Stepwise changes to a minibinder against a Bacillota nucleotidyltransferase domain-containing protein

The starting design was a 73-residue minibinder that laid two helices against a nucleotidyltransferase domain-containing protein from Bacillota.

Target: MSKEVVQVRILELNHILEELRSALCHIFGNKLNHIWLYGSYARGDNDEESDLDILALVDLSKNELAAYRREVSDLSSELDLQYGVLLSIKLQDTETFHRYSDSLPFFQNVIKEGISIV

Starting design: NEIRRRIRTYLRLLRRILRRLPELLAEPAARDDDSPASEVYDYQFESTKYSLIRQAPRTIEALEELMRELAAQ

This is the structural model for those sequences.
């Protein structure tokens, strides 16, 4: 992989993450609690086939959060097509995340290897 | 040449969707456990399924348009 190609991927990733943060802030406003990058990108062992794994913690109930599923899915699709990335956005209510952060393997892995982007 | 690059990108997106499609077709486990842990798992599984179902046709439409542009050259 040439040096220029590697640098372009890194620059585009930062730009993508900044645009994602801005879009999620627009959707959720002050209810957006936190955004985690996890998975292979957070570990640094990603490749071109890797998902860009995002967990957004939102200060809404599970039922309220379900109403945003379509809008967030549409955002993900737009960014995928615009930047050629494999974006995977999961929404989670903050209360459940904190309640089970010590016991559910998925949440433990996010905390262990994740990078905060908000 | 830009059109071909974008086609390759969108083929990668489609391949990812197809690779994950077995998750969409899997029947939910025969789990009647109402625990919060099971609820979290089921919620995230359904959200992933919803996203993949919505992404596939949009990726296909984008790819179809690029193929038409390539054929016009």
């Amino acid at each position: 992989m040439s040096k220029e190609v590697v640098q372009v991927r890194i620059l585009e990733l930062n730009h993508i993450l900044e645009e994602l943060r801005s879009a999620l802030c627009h959707i959720f406003g002050n209810k957006l609690n936190h955004i985690w990058l996890y998975g292979s990108y957070a570990r640094g062992d990603n490749d071109e086939e890797s998902d860009l794994d995002i967990l957004a913690l939102v200060d809404l109930s599970k039922n309220e959060l379900a109403a945003y599923r379509r809008e967030v899915s549409d955002l993900s699709s737009e960014l995928d097509l615009q930047y050629g990335v494999l974006l995977s956005i999961k929404l989670q209510d903050t209360e459940t995340f904190h309640r089970y952060s010590d016991s559910l393997p998925f949440f433990q892995n996010v905390i262990k290897e994740g990078i905060s982007i908000v | 040449n830009e059109i071909r690059r974008r086609i390759r990108t969108y083929l990668r997106l489609l391949r990812r969707i197809l690779r994950r499609l077995p998750e969409l077709l899997a029947e939910p486990a025969a789990r009647d456990d109402d625990s919060p842990a099971s609820e979290v798992y089921d919620y995230q599984f359904e959200s992933t399924k919803y996203s993949l179902i919505r992404q596939a046709p949009r990726t296909i439409e984008a790819l179809e348009e690029l193929m038409r542009e390539l054929a016009a050259q």

Helix 1 set arginines against the target's acidic E49, D51 and D80, and L13 against target L81 and L86. Helix 2 ran from target L104 and F107, past the K90–Q92 strand, to the helix bearing R69 through L81. No design was made or assayed; all structures and outcomes were computed. Each step changed the parent, meaning the best design so far.

Step 1. R16->W was paired with Q55->H. R16 had formed salt bridges with target D51 and D80 and contacted L86 and L87; Q55 had hydrogen-bonded to target S76. The variant was predicted to be a much weaker binder than the parent and could not be placed reliably. Losing a positive charge among acidic residues may have contributed.

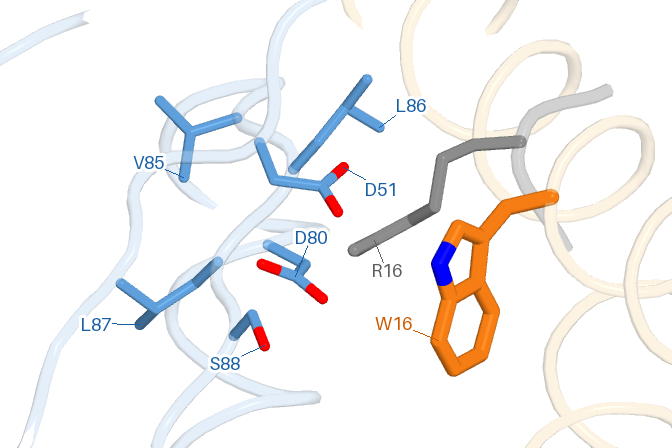
R16->W overlaid on the parent's pose near target D51, D80 and L86, with the old side chain gray, the new one orange and target residues blue. Throughout, dashed lines are the polar contacts of just the one model drawn; some don't hold up in repeat predictions, and the text doesn't count them.

Step 2. R20->N, V40->Y and Y50->Q changed residues that had, respectively, paired with target D51, packed on L104 and F107, and lain across R69, R70 and S73. This set fell far below the parent in predicted binding. Its pose was uncertain, and the cost could not be apportioned among the three sites.

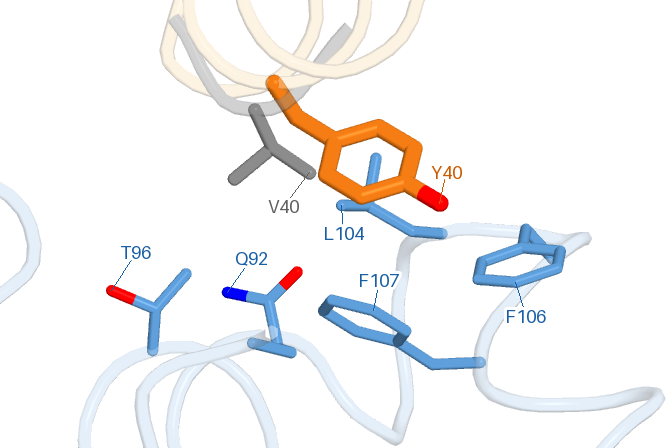
V40->Y near target L104, F106 and F107.

Step 3. R12->M, R16->I and Q44->L were combined. R12 had grazed the target's E48 and G84 loops, R16 had paired with target D51 and D80, and Q44 had hydrogen-bonded to target L91 and Q92. Bearing these changes, the binder was predicted to bind much less strongly. No dependable pose emerged; removing so many polar groups at once may have been responsible.

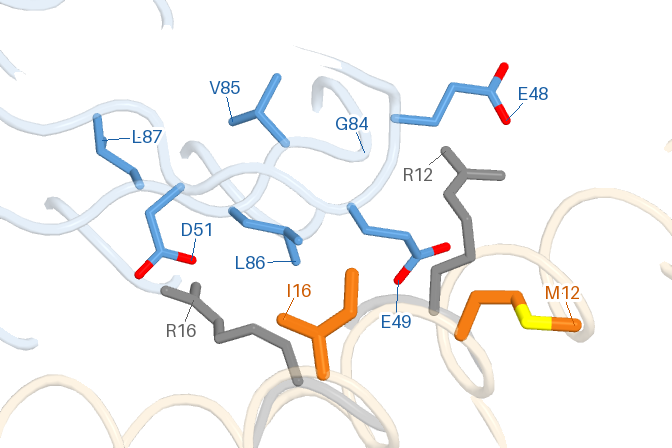
R16->I and R12->M overlaid on the parent's pose near target E49, D51 and L86.

Step 4. R19->E reversed a charge paired with target E49, and S51->T enlarged a residue just reaching target S73. Predicted binding was about the same, and the parent stayed. E19 made no lasting contact and T51 brushed target S73 and S76. Binder R16 picked up E49, perhaps compensating.

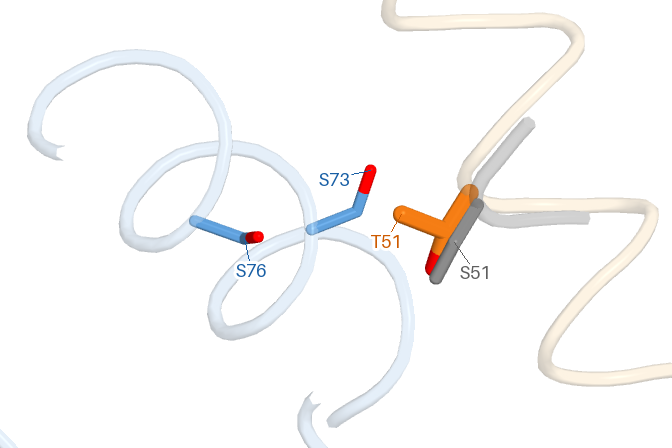
S51->T near target S73 and S76.

Step 5. R12->I, V40->Y and R58->N were tried together. R12 had been peripheral, V40 had rested on target L104 and F107, and R58 had engaged target D74 and S77. The set greatly underperformed the parent in the prediction and had no reliable placement. It shared V40->Y with step 2, suggesting, without isolating the effect, that tyrosine was too bulky there.

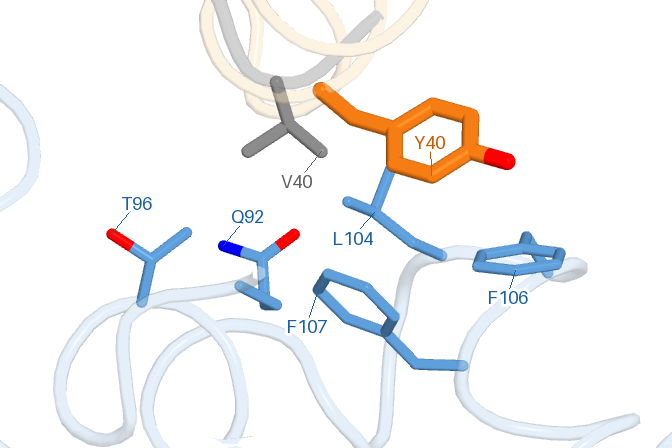
V40->Y near target T96, L104 and F107.

Step 6. R12->S shortened the arginine skimming the target's loops, while Q44->R replaced the glutamine on target K90, L91 and Q92. The binder was expected to bind less strongly, and its pose was unresolved. An arginine beside target K90 could have been repelled, though the loss of R12 may also have counted.

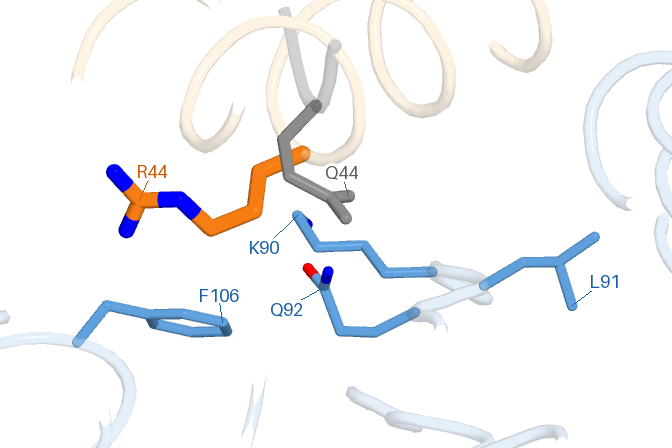
Q44->R near target K90, Q92 and F106.

Step 7. S47->Q and Q55->K changed a serine that hardly reached target R69 and a glutamine hydrogen-bonded to target S76. The variant was predicted to be a much stronger binder and became the parent. Q47 packed on target R69 and L91 and hydrogen-bonded to the L91 backbone. K55 kept the S76 bond, added a salt bridge with target D80 and packed on L86. Greater reach and a complementary charge probably helped, but neither change was tried alone. Binder R16 meanwhile shifted from target D51 toward the E48–S50 backbone.

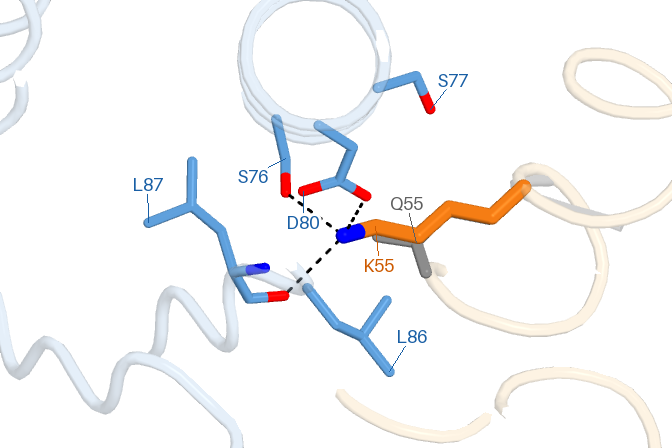
Q55->K near target S76, D80 and L86.

Step 8. R20->W removed a salt bridge with target D51, and Q44->E charged the residue bonded to target L91 and Q92. The pair underperformed the parent in modelled binding. W20 found no steady partner, and E44 packed on target K90 and F106 without either hydrogen bond. Glutamate lacks the amide's donor group, so both sites may have paid for lost polar contacts.

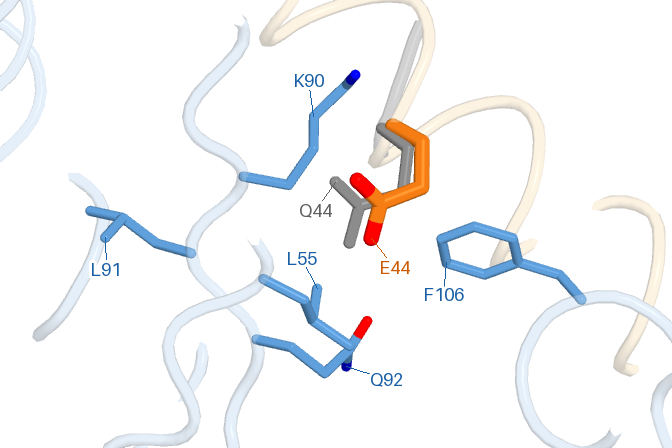
Q44->E near target K90, L91, Q92 and F106.

Step 9. Q44->T, Q47->I and T48->Y changed two glutamines bonded to the target's L91 backbone and a threonine bonded to target K90. Binding was predicted to be essentially unchanged, and the parent was kept. T44 bonded to target Q92 and touched F106, I47 packed on target R69, V72 and L91, and Y48 lay on target S88 and K90. Added packing apparently offset the lost hydrogen bonds.

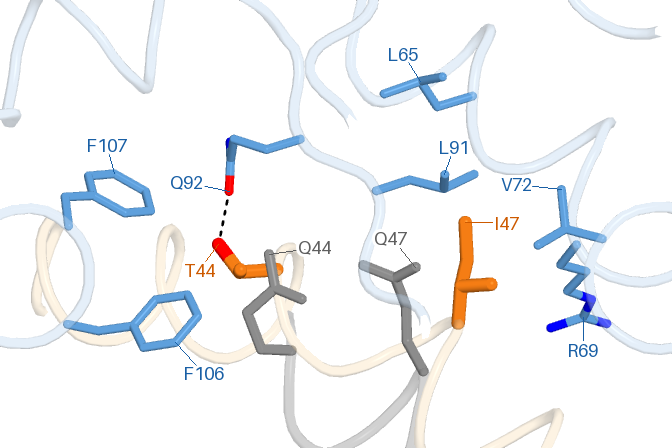
Q44->T and Q47->I near target V72, L91, Q92 and F106.

Step 10. R16->Y, Y50->D and R54->Q were combined. R16 had held the target's E48–S50 loop, Y50 had covered target R69, R70 and S73, and R54 had paired with target D74 despite the nearby R70. The variant was a weaker predicted binder than the parent. Y16 bonded to target D51, D50 paired with target R69, and Q54 kept only a bond to target S73. The new contacts seemingly did not repay the lost packing and salt bridges.

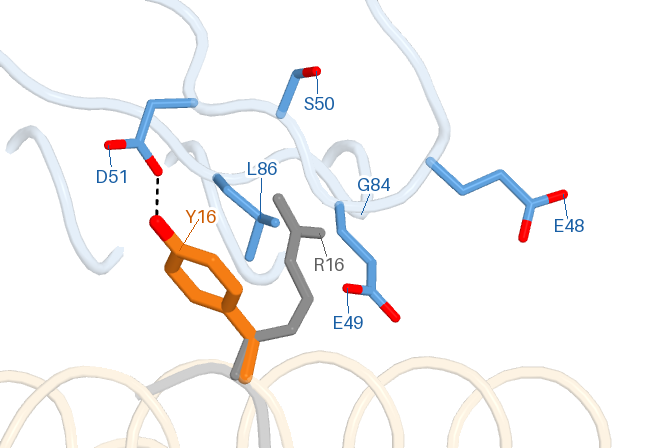
R16->Y near target E49, D51 and L86.

Step 11. R19->H, Y43->A and Q47->M altered contacts with target E49, K62, and R69 and L91, respectively. The set roughly matched the parent in predicted binding and was not adopted. H19 and A43 had no persistent partners, while M47 packed on target R69, V72, K90 and L91. As in step 9, nonpolar packing seemed a workable substitute for the hydrogen bond of Q47.

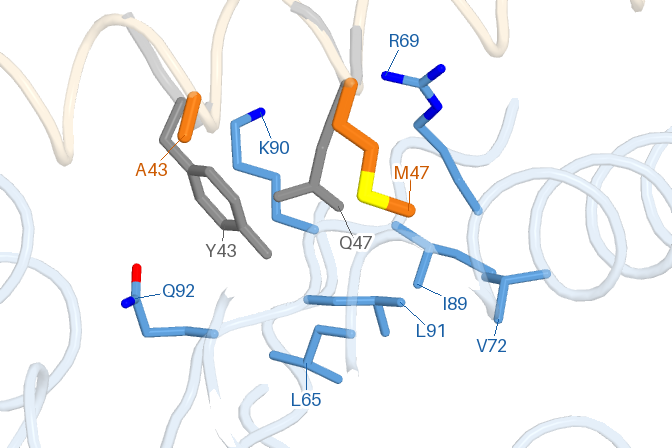
Q47->M and Y43->A near target L65, R69, V72 and L91.

Step 12. R16->L, A37->G and Y43->F changed the arginine on the target's E48–S50 loop, an alanine grazing target L104 and the tyrosine on target K62. The binder was computed to bind with about the same strength, so the parent remained. L16 packed on target E49 and L86, G37 stayed marginal, and F43 spread over target K62, L65 and R69. The charge at position 16 thus appeared dispensable in this parent.

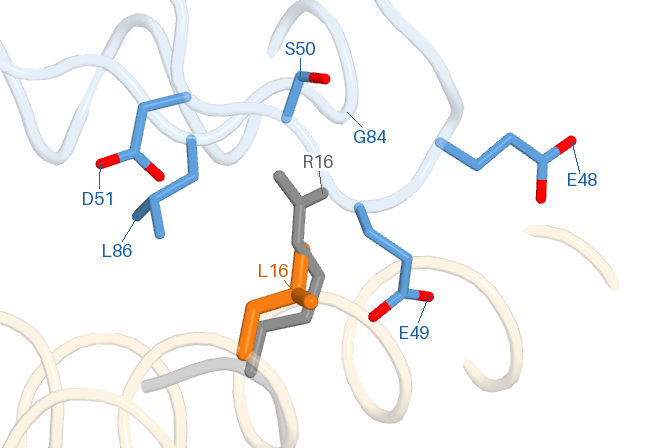
R16->L near target E49 and L86.

Step 13. R16->L was joined by Q47->D and R54->F, at residues that had bonded to the target's L91 backbone and to S73 and D74. The variant was predicted to be a far weaker binder, with no trustworthy pose. Since L16 had been tolerated in step 12, the likelier causes were a short, charged aspartate against the strand or the lost salt bridge with target D74.

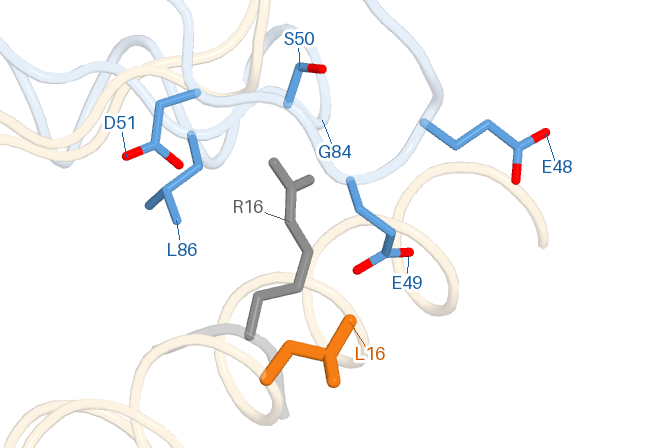
R16->L overlaid on the parent's pose near target E49, D51 and L86.

Step 14. Y43->W and K55->R enlarged the residue on target K62 and the one engaging target S76, D80 and L86. The pair ranked far below the parent in predicted binding. W43 reached target L65, A66, R69 and the L91 backbone. R55 kept the D80 salt bridge and bonded to the target's L87 backbone, but lost the S76 bond and L86 packing. These contacts did not explain so large a drop.

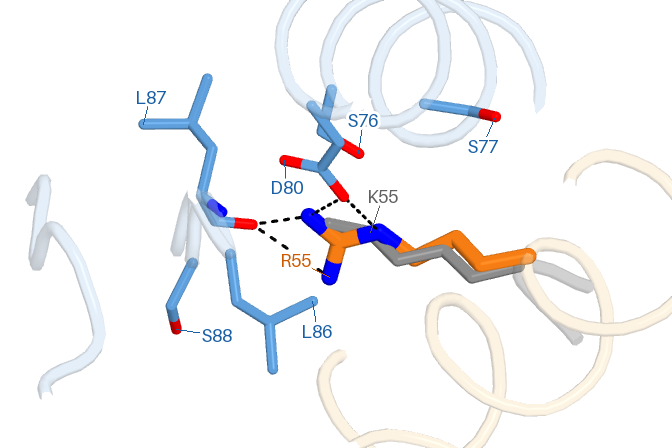
K55->R near target S76, D80 and L87.

Step 15. P36->D, Q44->E and Q47->N changed a proline on target Y100 and both glutamines on the K90–Q92 strand. The binder was expected to bind much less strongly. D36 bonded to target Y100, E44 only packed on target K90, and N47 bonded to target R69 instead of L91. The grip on the strand was probably lost with little packing to replace it.

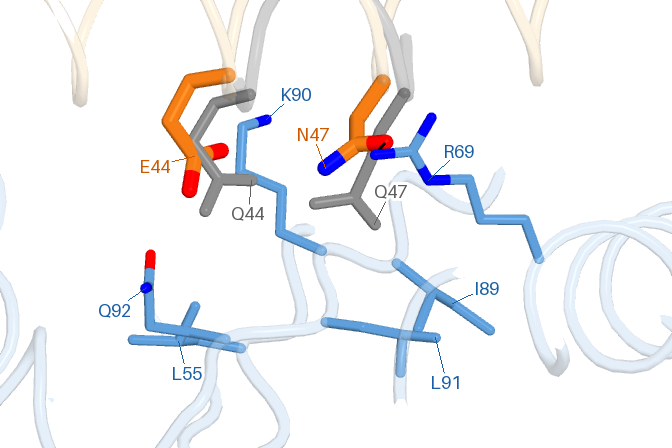
Q44->E and Q47->N near target R69, K90, L91 and Q92.

Step 16. R16->K and Q44->L changed the residues bonded to the target's E48–S50 loop and to L91 and Q92. The variant was hardly different in predicted binding, and the parent stood. K16 kept a bond to the target's E48 backbone and packed on E49 and L86; L44 packed on target K90 and F106. Position 44 therefore seemed to accept neutral replacements more readily than charged ones.

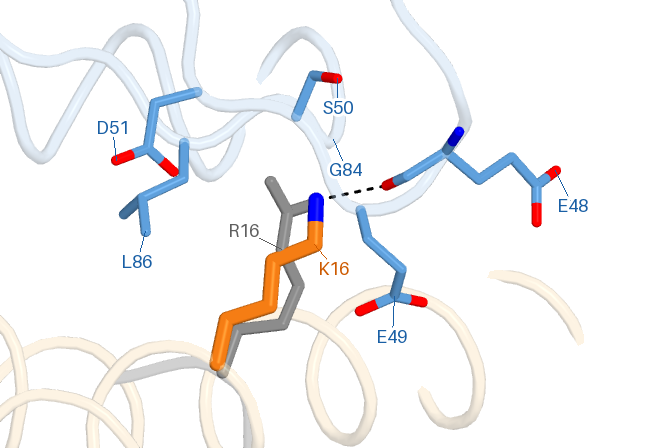
R16->K near target E48, E49 and L86.

Step 17. R16->L, P28->K and A37->G changed the arginine on the target's E48–S50 loop, a proline away from the interface and the alanine near target L104. The set outperformed the parent in predicted binding and replaced it. L16 packed on target E49 and L86, binder R15 gained a salt bridge with E49, and binder R19 bonded to its backbone. K28 made no steady contact and G37 very little. Step 12 had carried P28 and F43 but was otherwise identical, so removing the helix 1 proline may have steadied the fold, or keeping Y43 may have mattered.

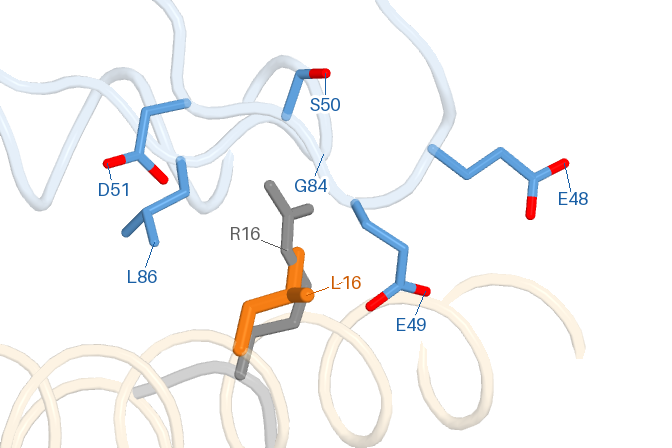
R16->L near target E49, D51 and L86.

Step 18. L16->M, P36->E and Y50->N changed residues that had packed on target E49 and L86, grazed Y100 and L104, and covered R69, R70 and S73. Predicted binding strength was largely unchanged, and the parent was retained. M16 kept the leucine's contacts, E36 packed on target Y100, and N50 lost touch with the target, suggesting that the Y50 ring was not essential.

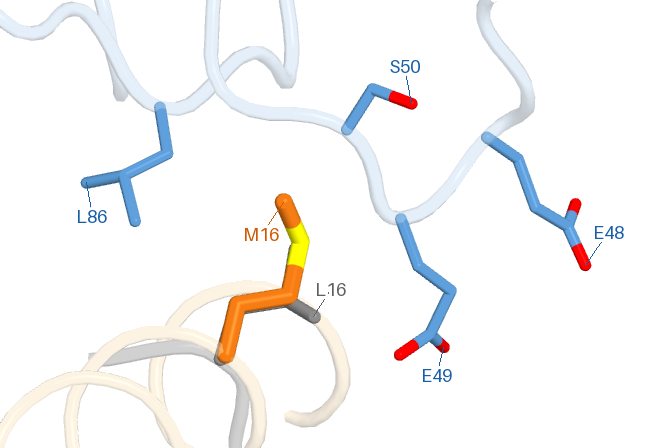
L16->M near target E49 and L86.

The best design came from step 17 and carried R16->L, P28->K, A37->G, S47->Q and Q55->K. It was predicted to bind far better than the start, with a confidently modelled interface.

Final design: NEIRRRIRTYLRLLRLILRRLPELLAEKAARDDDSPGSEVYDYQFEQTKYSLIRKAPRTIEALEELMRELAAQ

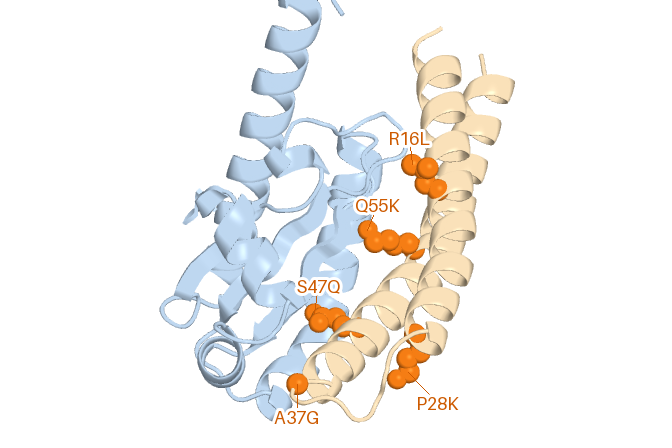
The final complex, with the target pale blue, the binder pale orange and side chains differing from the start as orange spheres.

The predictions favored a binder that covered target L81 and L86 with nonpolar side chains (L13, L16, I17, A62) and met the surrounding acids with positive ones: R15 and R19 at target E49, R20 at D51, R54 and R58 at D74, and K55 at D80. Of these, R19 appeared replaceable. Along the target's K90–Q92 strand, they favored neutral residues at binder positions 44 and 47, either glutamines that reached the backbone or side chains that packed instead. The compact V40 suited the patch around target L104 and F107.

Changes to avoid, inferred only from combinations, were charge at 44, aspartate or asparagine at 47, aromatic residues at 16 or 40, loss of the arginines at 20, 54 or 58, and tryptophan at 43 together with arginine at 55.